The target is the plasmid maintenance system killer protein from Weissella.

Target sequence: MKVSGNTTKLTKILMDERKLLVRFGTVIATKIRTRIWEMEQAENLYQLSQYPPAGLHELKGKYAGLFAVNLTGNWRLIIRGYDESGNSSTQLDAVRSVAVIEVIDYH

Starting binder sequence: SKEEEEADWKEIAELGQEKFKAFKEFLKDDNLNAEDFEFLFDALEAYKESARKQKNPKYKKIMLANAKILEKLLKKKYAEWKKKNQ

Computed backbone of the complex, before any changes:
């Protein structure tokens, strides 16, 4: 799938290892790169959902329509899926691209 | 528990040292562009915020001192860059 940030600014951070290291340190930056690569290899979010280490799960409440992906510890990658028409979708097998909304620590 | 909370703040401080080292390493690049500087100023503010939130007084003092080092280095590098690109 295509993977980007929800802004040009976040996309550039996610695609630059040096920027990732400055913002997140080595361990979390490496996990972010690994999760992005896994999402890039996956055809859709259903394929990612079959990979337990990613811990893909749909969020509720004010985060309805978003997913969380595990990084390490309490750190999460928050994402939105889009179908091939470019509409936001929570249908795992219909998602063809992903926007990273934010990287958060649940502390 | 108090022990669990203390371990969490120590881990955050250790993560801060990794970020500090990476920040200094980034500043060694002689080919930084305007976008890199925007990123670095934003990253400095995030680092300062993490330091302000630190509840362990020892780690807070260290993180605040490191933030001052990063700010001085970044401002110096930026001033040099602006001279070259005006």
């Amino acid at each position: 799938m295509k993977v980007s940030g929800n802004t040009t600014k976040l996309t550039k951070i996610l695609m630059d290892e040096r920027k990732l290291l400055v913002r997140f340190g080595t361990v979390i930056a490496t996990k972010i790169r690994t999760r992005i690569w896994e999402m890039e290899q996956a055809e859709n979010l259903y394929q990612l959902s079959q990979y337990p280490p990613a811990g893909l799960h749909e969020l509720k409440g004010k985060y309805a329509g978003l997913f969380a992906v595990n990084l390490t510890g309490n750190w999460r990658l928050i994402i939105r899926g889009y179908d091939e028409s470019g509409n936001s979708s929570t249908q795992l097998d219909a998602v063809r691209s992903v926007a990273v909304i934010e990287v958060i620590d649940y502390h | 528990s108090k022990e669990e909370e203390e371990a969490d703040w120590k881990e955050i401080a250790e993560l801060g040292q990794e970020k500090f080292k990476a920040f200094k390493e980034f500043l060694k690049d002689d080919n930084l562009n305007a976008e890199d500087f925007e990123f670095l100023f934003d990253a400095l503010e995030a680092y300062k915020e993490s330091a302000r939130k630190q509840k362990n007084p020892k780690y807070k003092k260290i993180m605040l001192a490191n933030a001052k080092i990063l700010e001085k280095l970044l401002k110096k590098k930026y001033a040099e860059w602006k001279k070259k690109n005006q």

All structures and binding effects described here are predicted by computation, and none has been measured in the laboratory.

In the first design, F23W+D29Y+F39W is predicted to weaken binding greatly relative to the starting binder, which remains the current lead. Both tryptophans gain hydrogen bonds to the target backbone, but Y29 trades a salt bridge with target R18 for simple packing. W39 keeps the phenylalanine's contacts with target I13, K19 and R23 while losing V22, and binder E35 loses its salt bridge with target K12. The lost charge pairs may outweigh the new hydrogen bonds, although the design does not separate the replacements.

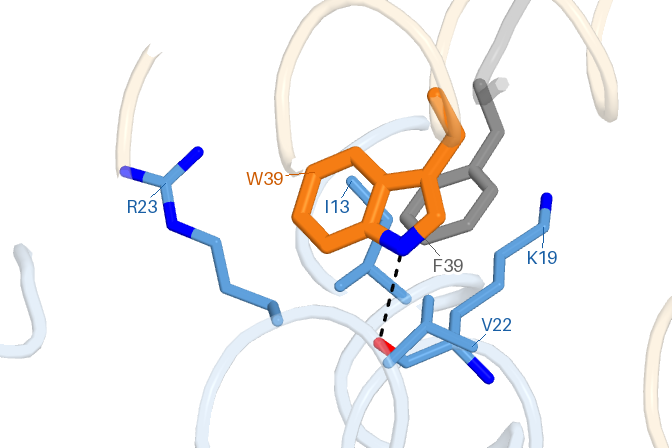
F39W beside target I13, K19, V22 and R23, with the old side chain in gray, the new one in orange and target residues in blue. Each close-up shows one of several predicted models, with close polar atoms joined by dashes; only those that persist from model to model count as bonds in the text.

The computed effect of E18Q+E35D+D36N on binding is favorable. On helix 1, Q18 retains the hydrogen bond to the backbone of target T26, adds one to that of V27 and rests against G25, while binder L15 gains contact with target I28. On helix 2, the shorter D35 forms salt bridges with both target K12 and K19, where E35 paired only with K12. N36 gives up the salt bridge with target K19 but removes a negative charge near target D16. Better hydrogen bonding and less repulsion could both contribute, and all three replacements pass into the current lead.

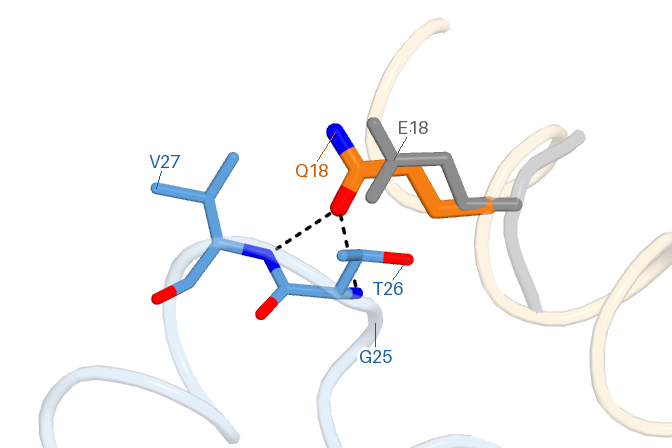
E18Q with target G25, T26 and V27.

For predicted binding, D29Y alone is inconsequential, and it is not retained. This loop position again exchanges its salt bridge with target R18 for packing, so an aromatic ring against the arginine appears to be an adequate substitute. The large loss in the first design therefore probably owes more to one or both tryptophans, though the surrounding sequence has since changed.

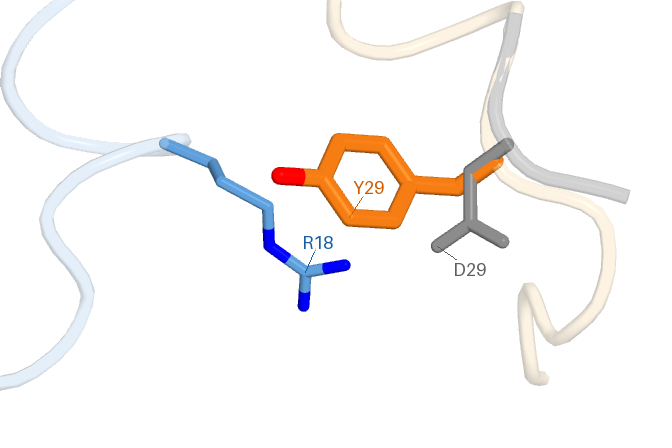
D29Y with target R18.

With K19W, the binder likely ranks far below the current lead in predicted affinity. The binder's lysine on helix 1 lies along target R23 and F24 and hydrogen bonds to the R23 backbone, despite their like charges. Tryptophan engages target V22 instead, and nearby the binder loses the contacts of L15 with target I28 and of Q18 with target G25 and the T26 backbone. The rigid ring seems to unsettle this stretch of the helix.

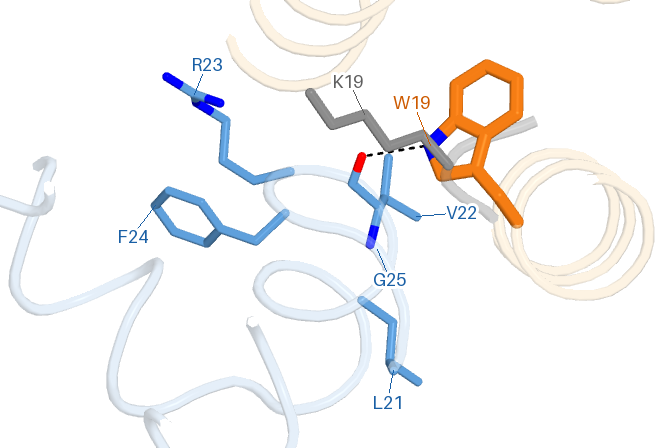
K19W beside target residues L21 to G25.

Following F23I+F26I+A46L, the target is expected to be bound less well than by the current lead. I23 still touches target V22 and L46 gains packing against target R23, but I26 reaches only target R18, whereas F26 also covered K19 and V22. Binder L15 and Q18 lose contacts as well. The shorter reach of isoleucine at position 26 is a plausible cause, though it is not tested alone.

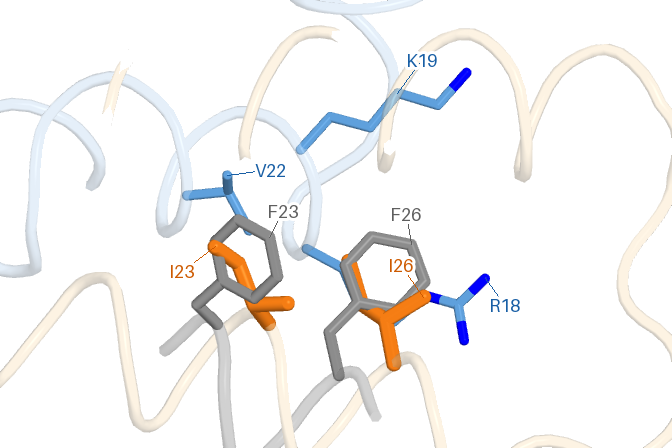
F26I and F23I with target R18, K19 and V22.

The calculations predict that L15M+F26I+A43G greatly weakens binding. In the current lead, L15 touches target I28, F26 covers target R18, K19 and V22, and A43 grazes target V22. The variant cannot be placed reliably on the target, so no new contacts explain the result. F26I is shared with the preceding design, and glycine may additionally destabilize helix 2.

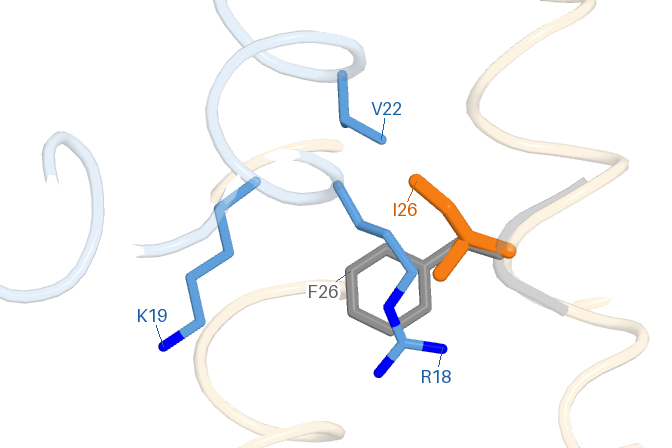
F26I with target R18, K19 and V22, the variant superimposed on the pose of the current lead.

The modelled effect of D35H is strongly unfavorable. Aspartate at this helix 2 position pairs with target K12 and K19, whereas histidine finds no lasting partner. The binder shifts, and its F26 loses contact with target K19. As the replacement is made alone, it suggests that a negative charge between these lysines helps hold the binder in position, a role that a mostly neutral ring cannot fill.

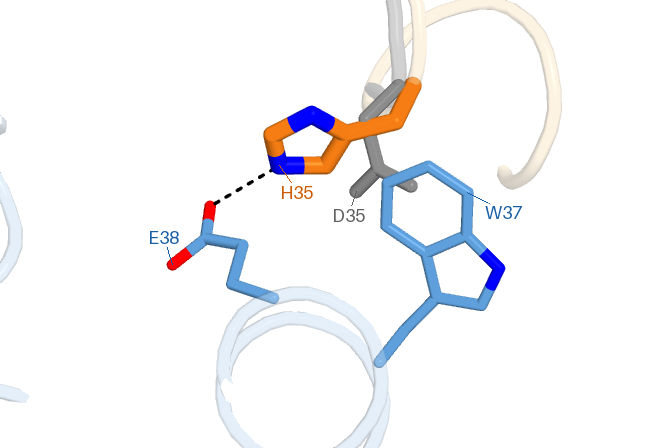
D35H with target W37 and E38, the previous binder superimposed on the new pose.

For binding to the target, E11N+K19A+A22I is predicted to be very harmful. Position 11 makes no stable contact as either glutamate or asparagine. A19 is too short to keep the lysine's packing against target R23 and F24 or its backbone hydrogen bond, while I22 adds target G25 to the alanine's contacts with L21 and V22. New contacts from binder W9 and I12 to target H107 do not compensate. Removal of the lysine is a likely contributor, in keeping with K19W, but added bulk at position 22 may also matter.

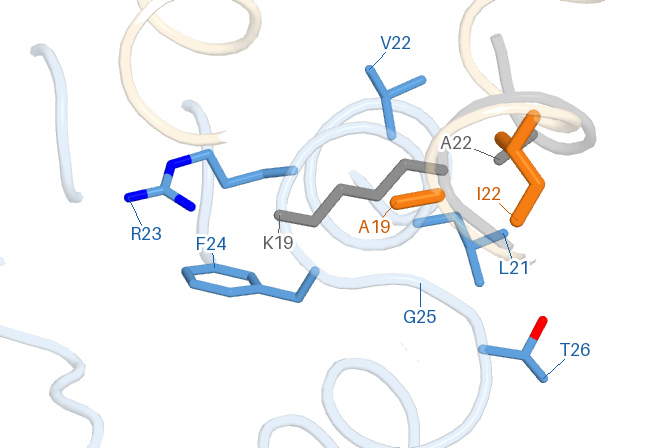
K19A and A22I beside target residues L21 to T26.

With E11F, the design is expected to rank above the current lead as a binder. Where glutamate had no persistent partner, phenylalanine packs against target V27, I28, T72 and W75, and a salt bridge also appears between binder E38 and target K9. The ring probably helps by covering a largely nonpolar patch that neither glutamate nor asparagine engaged, extending the interface along helix 1. E11F is carried forward into the current lead.

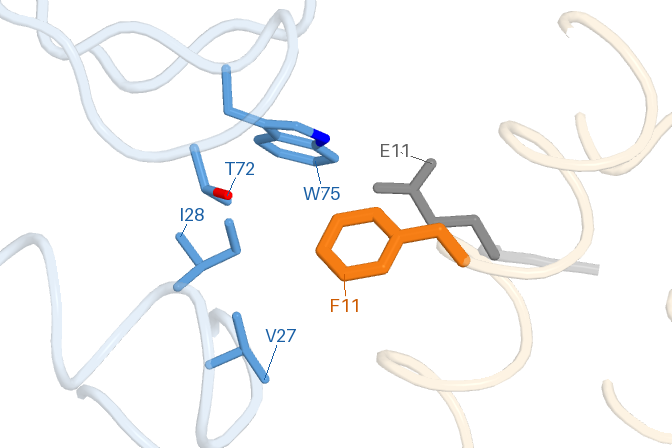
E11F with target V27, I28, T72 and W75.

Following F39R, the target is predicted to be bound far more weakly than by the current lead. F39, on helix 2, sits against target I13, K19 and V22, but arginine holds no steady contact and the binder adopts a different pose. The replacement presumably removes a hydrophobic anchor, and it also brings positive charge toward a surface already rich in lysine and arginine.

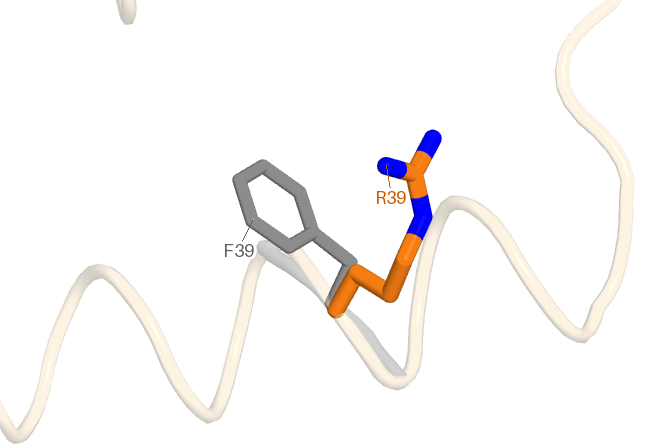
F39R, with the previous binder superimposed on the new pose and no target residue near enough to be drawn.

In the calculations, D29T leaves binding essentially unchanged, and the current lead keeps its aspartate. Threonine substitutes a hydrogen bond for the salt bridge with target R18. Together with D29Y, this suggests that the loop can meet the arginine through charge pairing, hydrogen bonding or packing to similar effect.

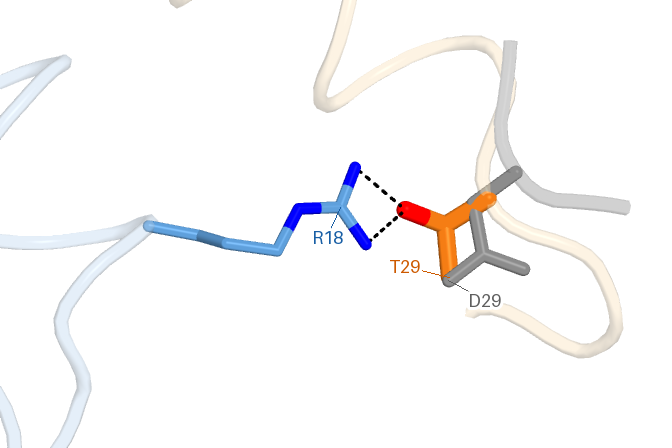
D29T with target R18.

The predicted effect of F39Q is strongly unfavorable. The phenylalanine's packing against target I13, K19 and V22 gives way to a complex too uncertain for contacts to be assigned. Since neutral glutamine fares badly just as arginine does, charge repulsion cannot be the common explanation, and loss of the nonpolar ring fits both results better.

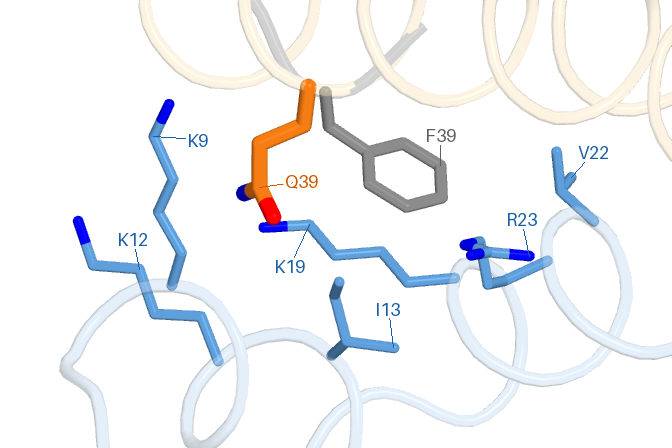
F39Q with target K9, K12, I13, K19, V22 and R23, the variant superimposed on the pose of the current lead.

For modelled binding, L15T+Q18G+F23V is highly detrimental. All three replacements shrink side chains on helix 1. T15 loses the leucine's packing against target I28 and W75, and G18 loses all of the glutamine's contacts, including hydrogen bonds to the backbone of target T26 and V27. V23 still touches target V22, but binder K19 exchanges its packing for backbone hydrogen bonds. The cost probably reflects a thinner contact surface, perhaps compounded by glycine's low helix propensity.

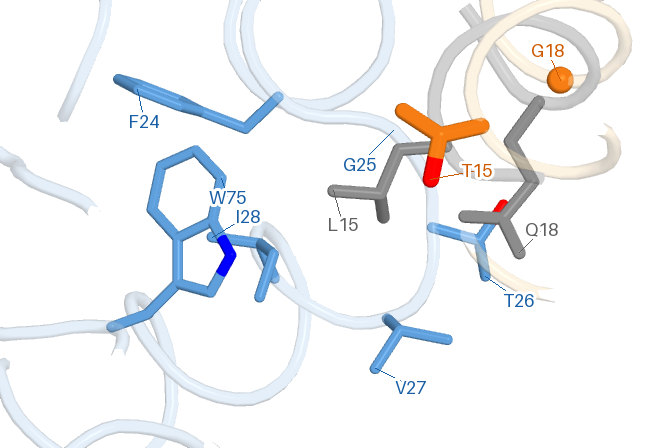
L15T and Q18G with target residues F24 to I28 and W75.

With Q18Y+A22I+A46Q, the binder is expected to rank far below the current lead. Y18 only brushes target T26 and makes none of the glutamine's backbone hydrogen bonds, while binder F11 loses target V27, T72 and W75. I22 keeps the alanine's partners, target L21 and V22, and Q46 gains a hydrogen bond to target R23. Larger residues at position 18 or 22 may prevent helix 1 from seating closely, though their effects cannot be separated.

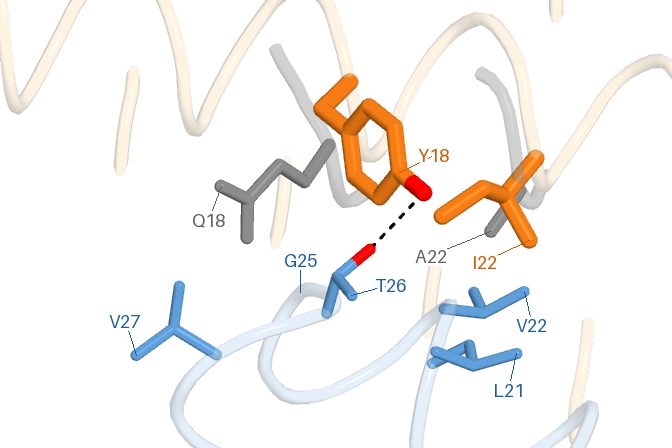
A22I and Q18Y with target L21, V22, G25, T26 and V27.

Following K19L+N36D+D42Y, the target is expected to be bound much less well than by the current lead. L19 keeps contact with target R23 and F24 but loses V22, D36 restores the negative charge near target D16, and Y42 replaces a salt bridge with target K9 by packing. Binder F11 also separates from target V27, I28 and T72. Poorer charge matching on helix 2 and looser packing on helix 1 may both be involved.

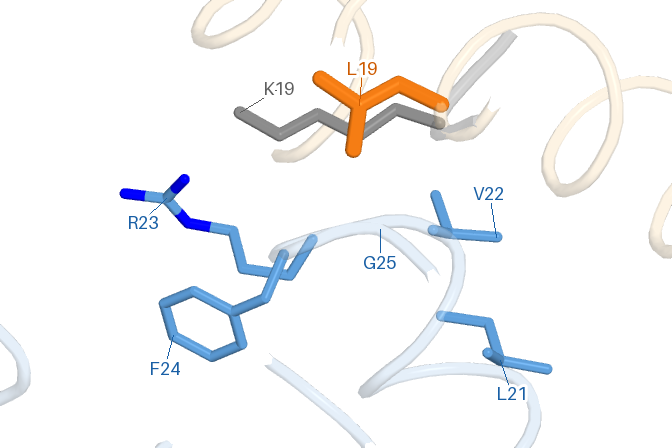
K19L beside target residues L21 to G25.

Computationally, Q18V+K19L+F39E is predicted to weaken binding greatly, and the current lead stands. No dependable bound arrangement emerges, so any explanation rests on the old contacts. Valine cannot make the side-chain hydrogen bonds of Q18 to target T26 and V27, leucine alters the fit along target V22 to F24, and glutamate puts a charge where F39 met target I13 and V22. The outcome agrees with the other polar replacements at position 39 without isolating that one.

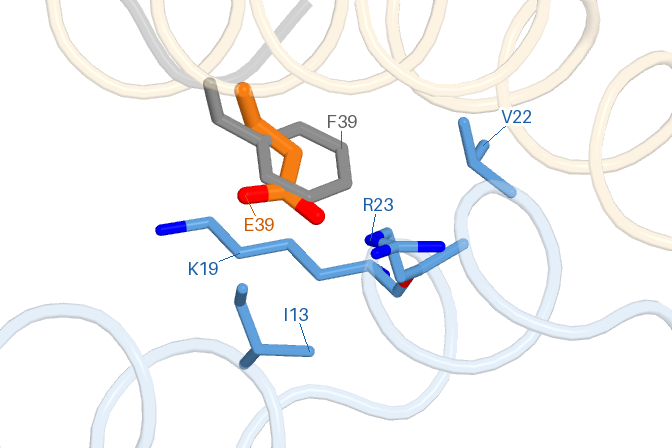
F39E with target I13, K19, V22 and R23, the variant superimposed on the pose of the current lead.

The best design overall carries E11F+E18Q+E35D+D36N. It is predicted to bind far better than the starting binder, and its interface is modelled with confidence.

Final binder sequence: SKEEEEADWKFIAELGQQKFKAFKEFLKDDNLNADNFEFLFDALEAYKESARKQKNPKYKKIMLANAKILEKLLKKKYAEWKKKNQ

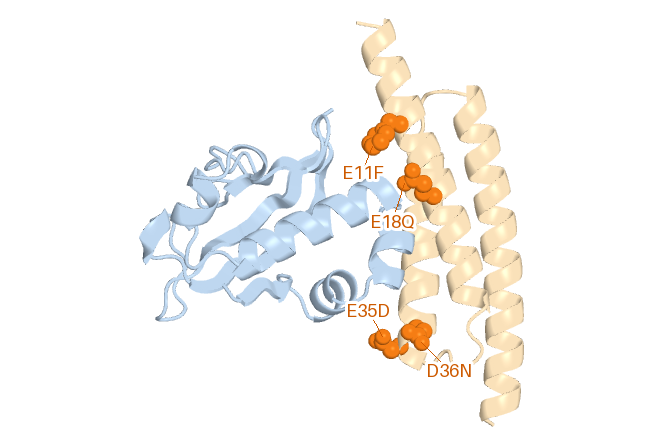
The final complex, with the target in pale blue, the binder in pale orange and the side chains that differ from the start as orange spheres.

Against this target, the predictions favor a binder whose first helix supplies close packing and hydrogen bonds to the target backbone. Phenylalanine at position 11, supported by L15, covers the patch formed by target V27, I28, T72 and W75. Glutamine at 18 reaches the backbone of target T26 and V27, and the long, flexible lysine at 19 lies along target V22 to F24. A small residue at 22 and phenylalanines at 23 and 26 appear to suit the surface around target V22, although that evidence comes only from combined replacements.

On the second helix, the predictions favor phenylalanine at 39 against target I13, K19 and V22, flanked by acidic residues: D35 for target K12 and K19, and E38 and D42 for target K9. A neutral residue seems preferable at 36, near target D16, while loop position 29 accepts aspartate, tyrosine or threonine. The clearest things to avoid are a polar or charged residue at 39, loss of the acid at 35 and a bulky ring at 19, and every combination that removes binder Q18 is also strongly disfavored.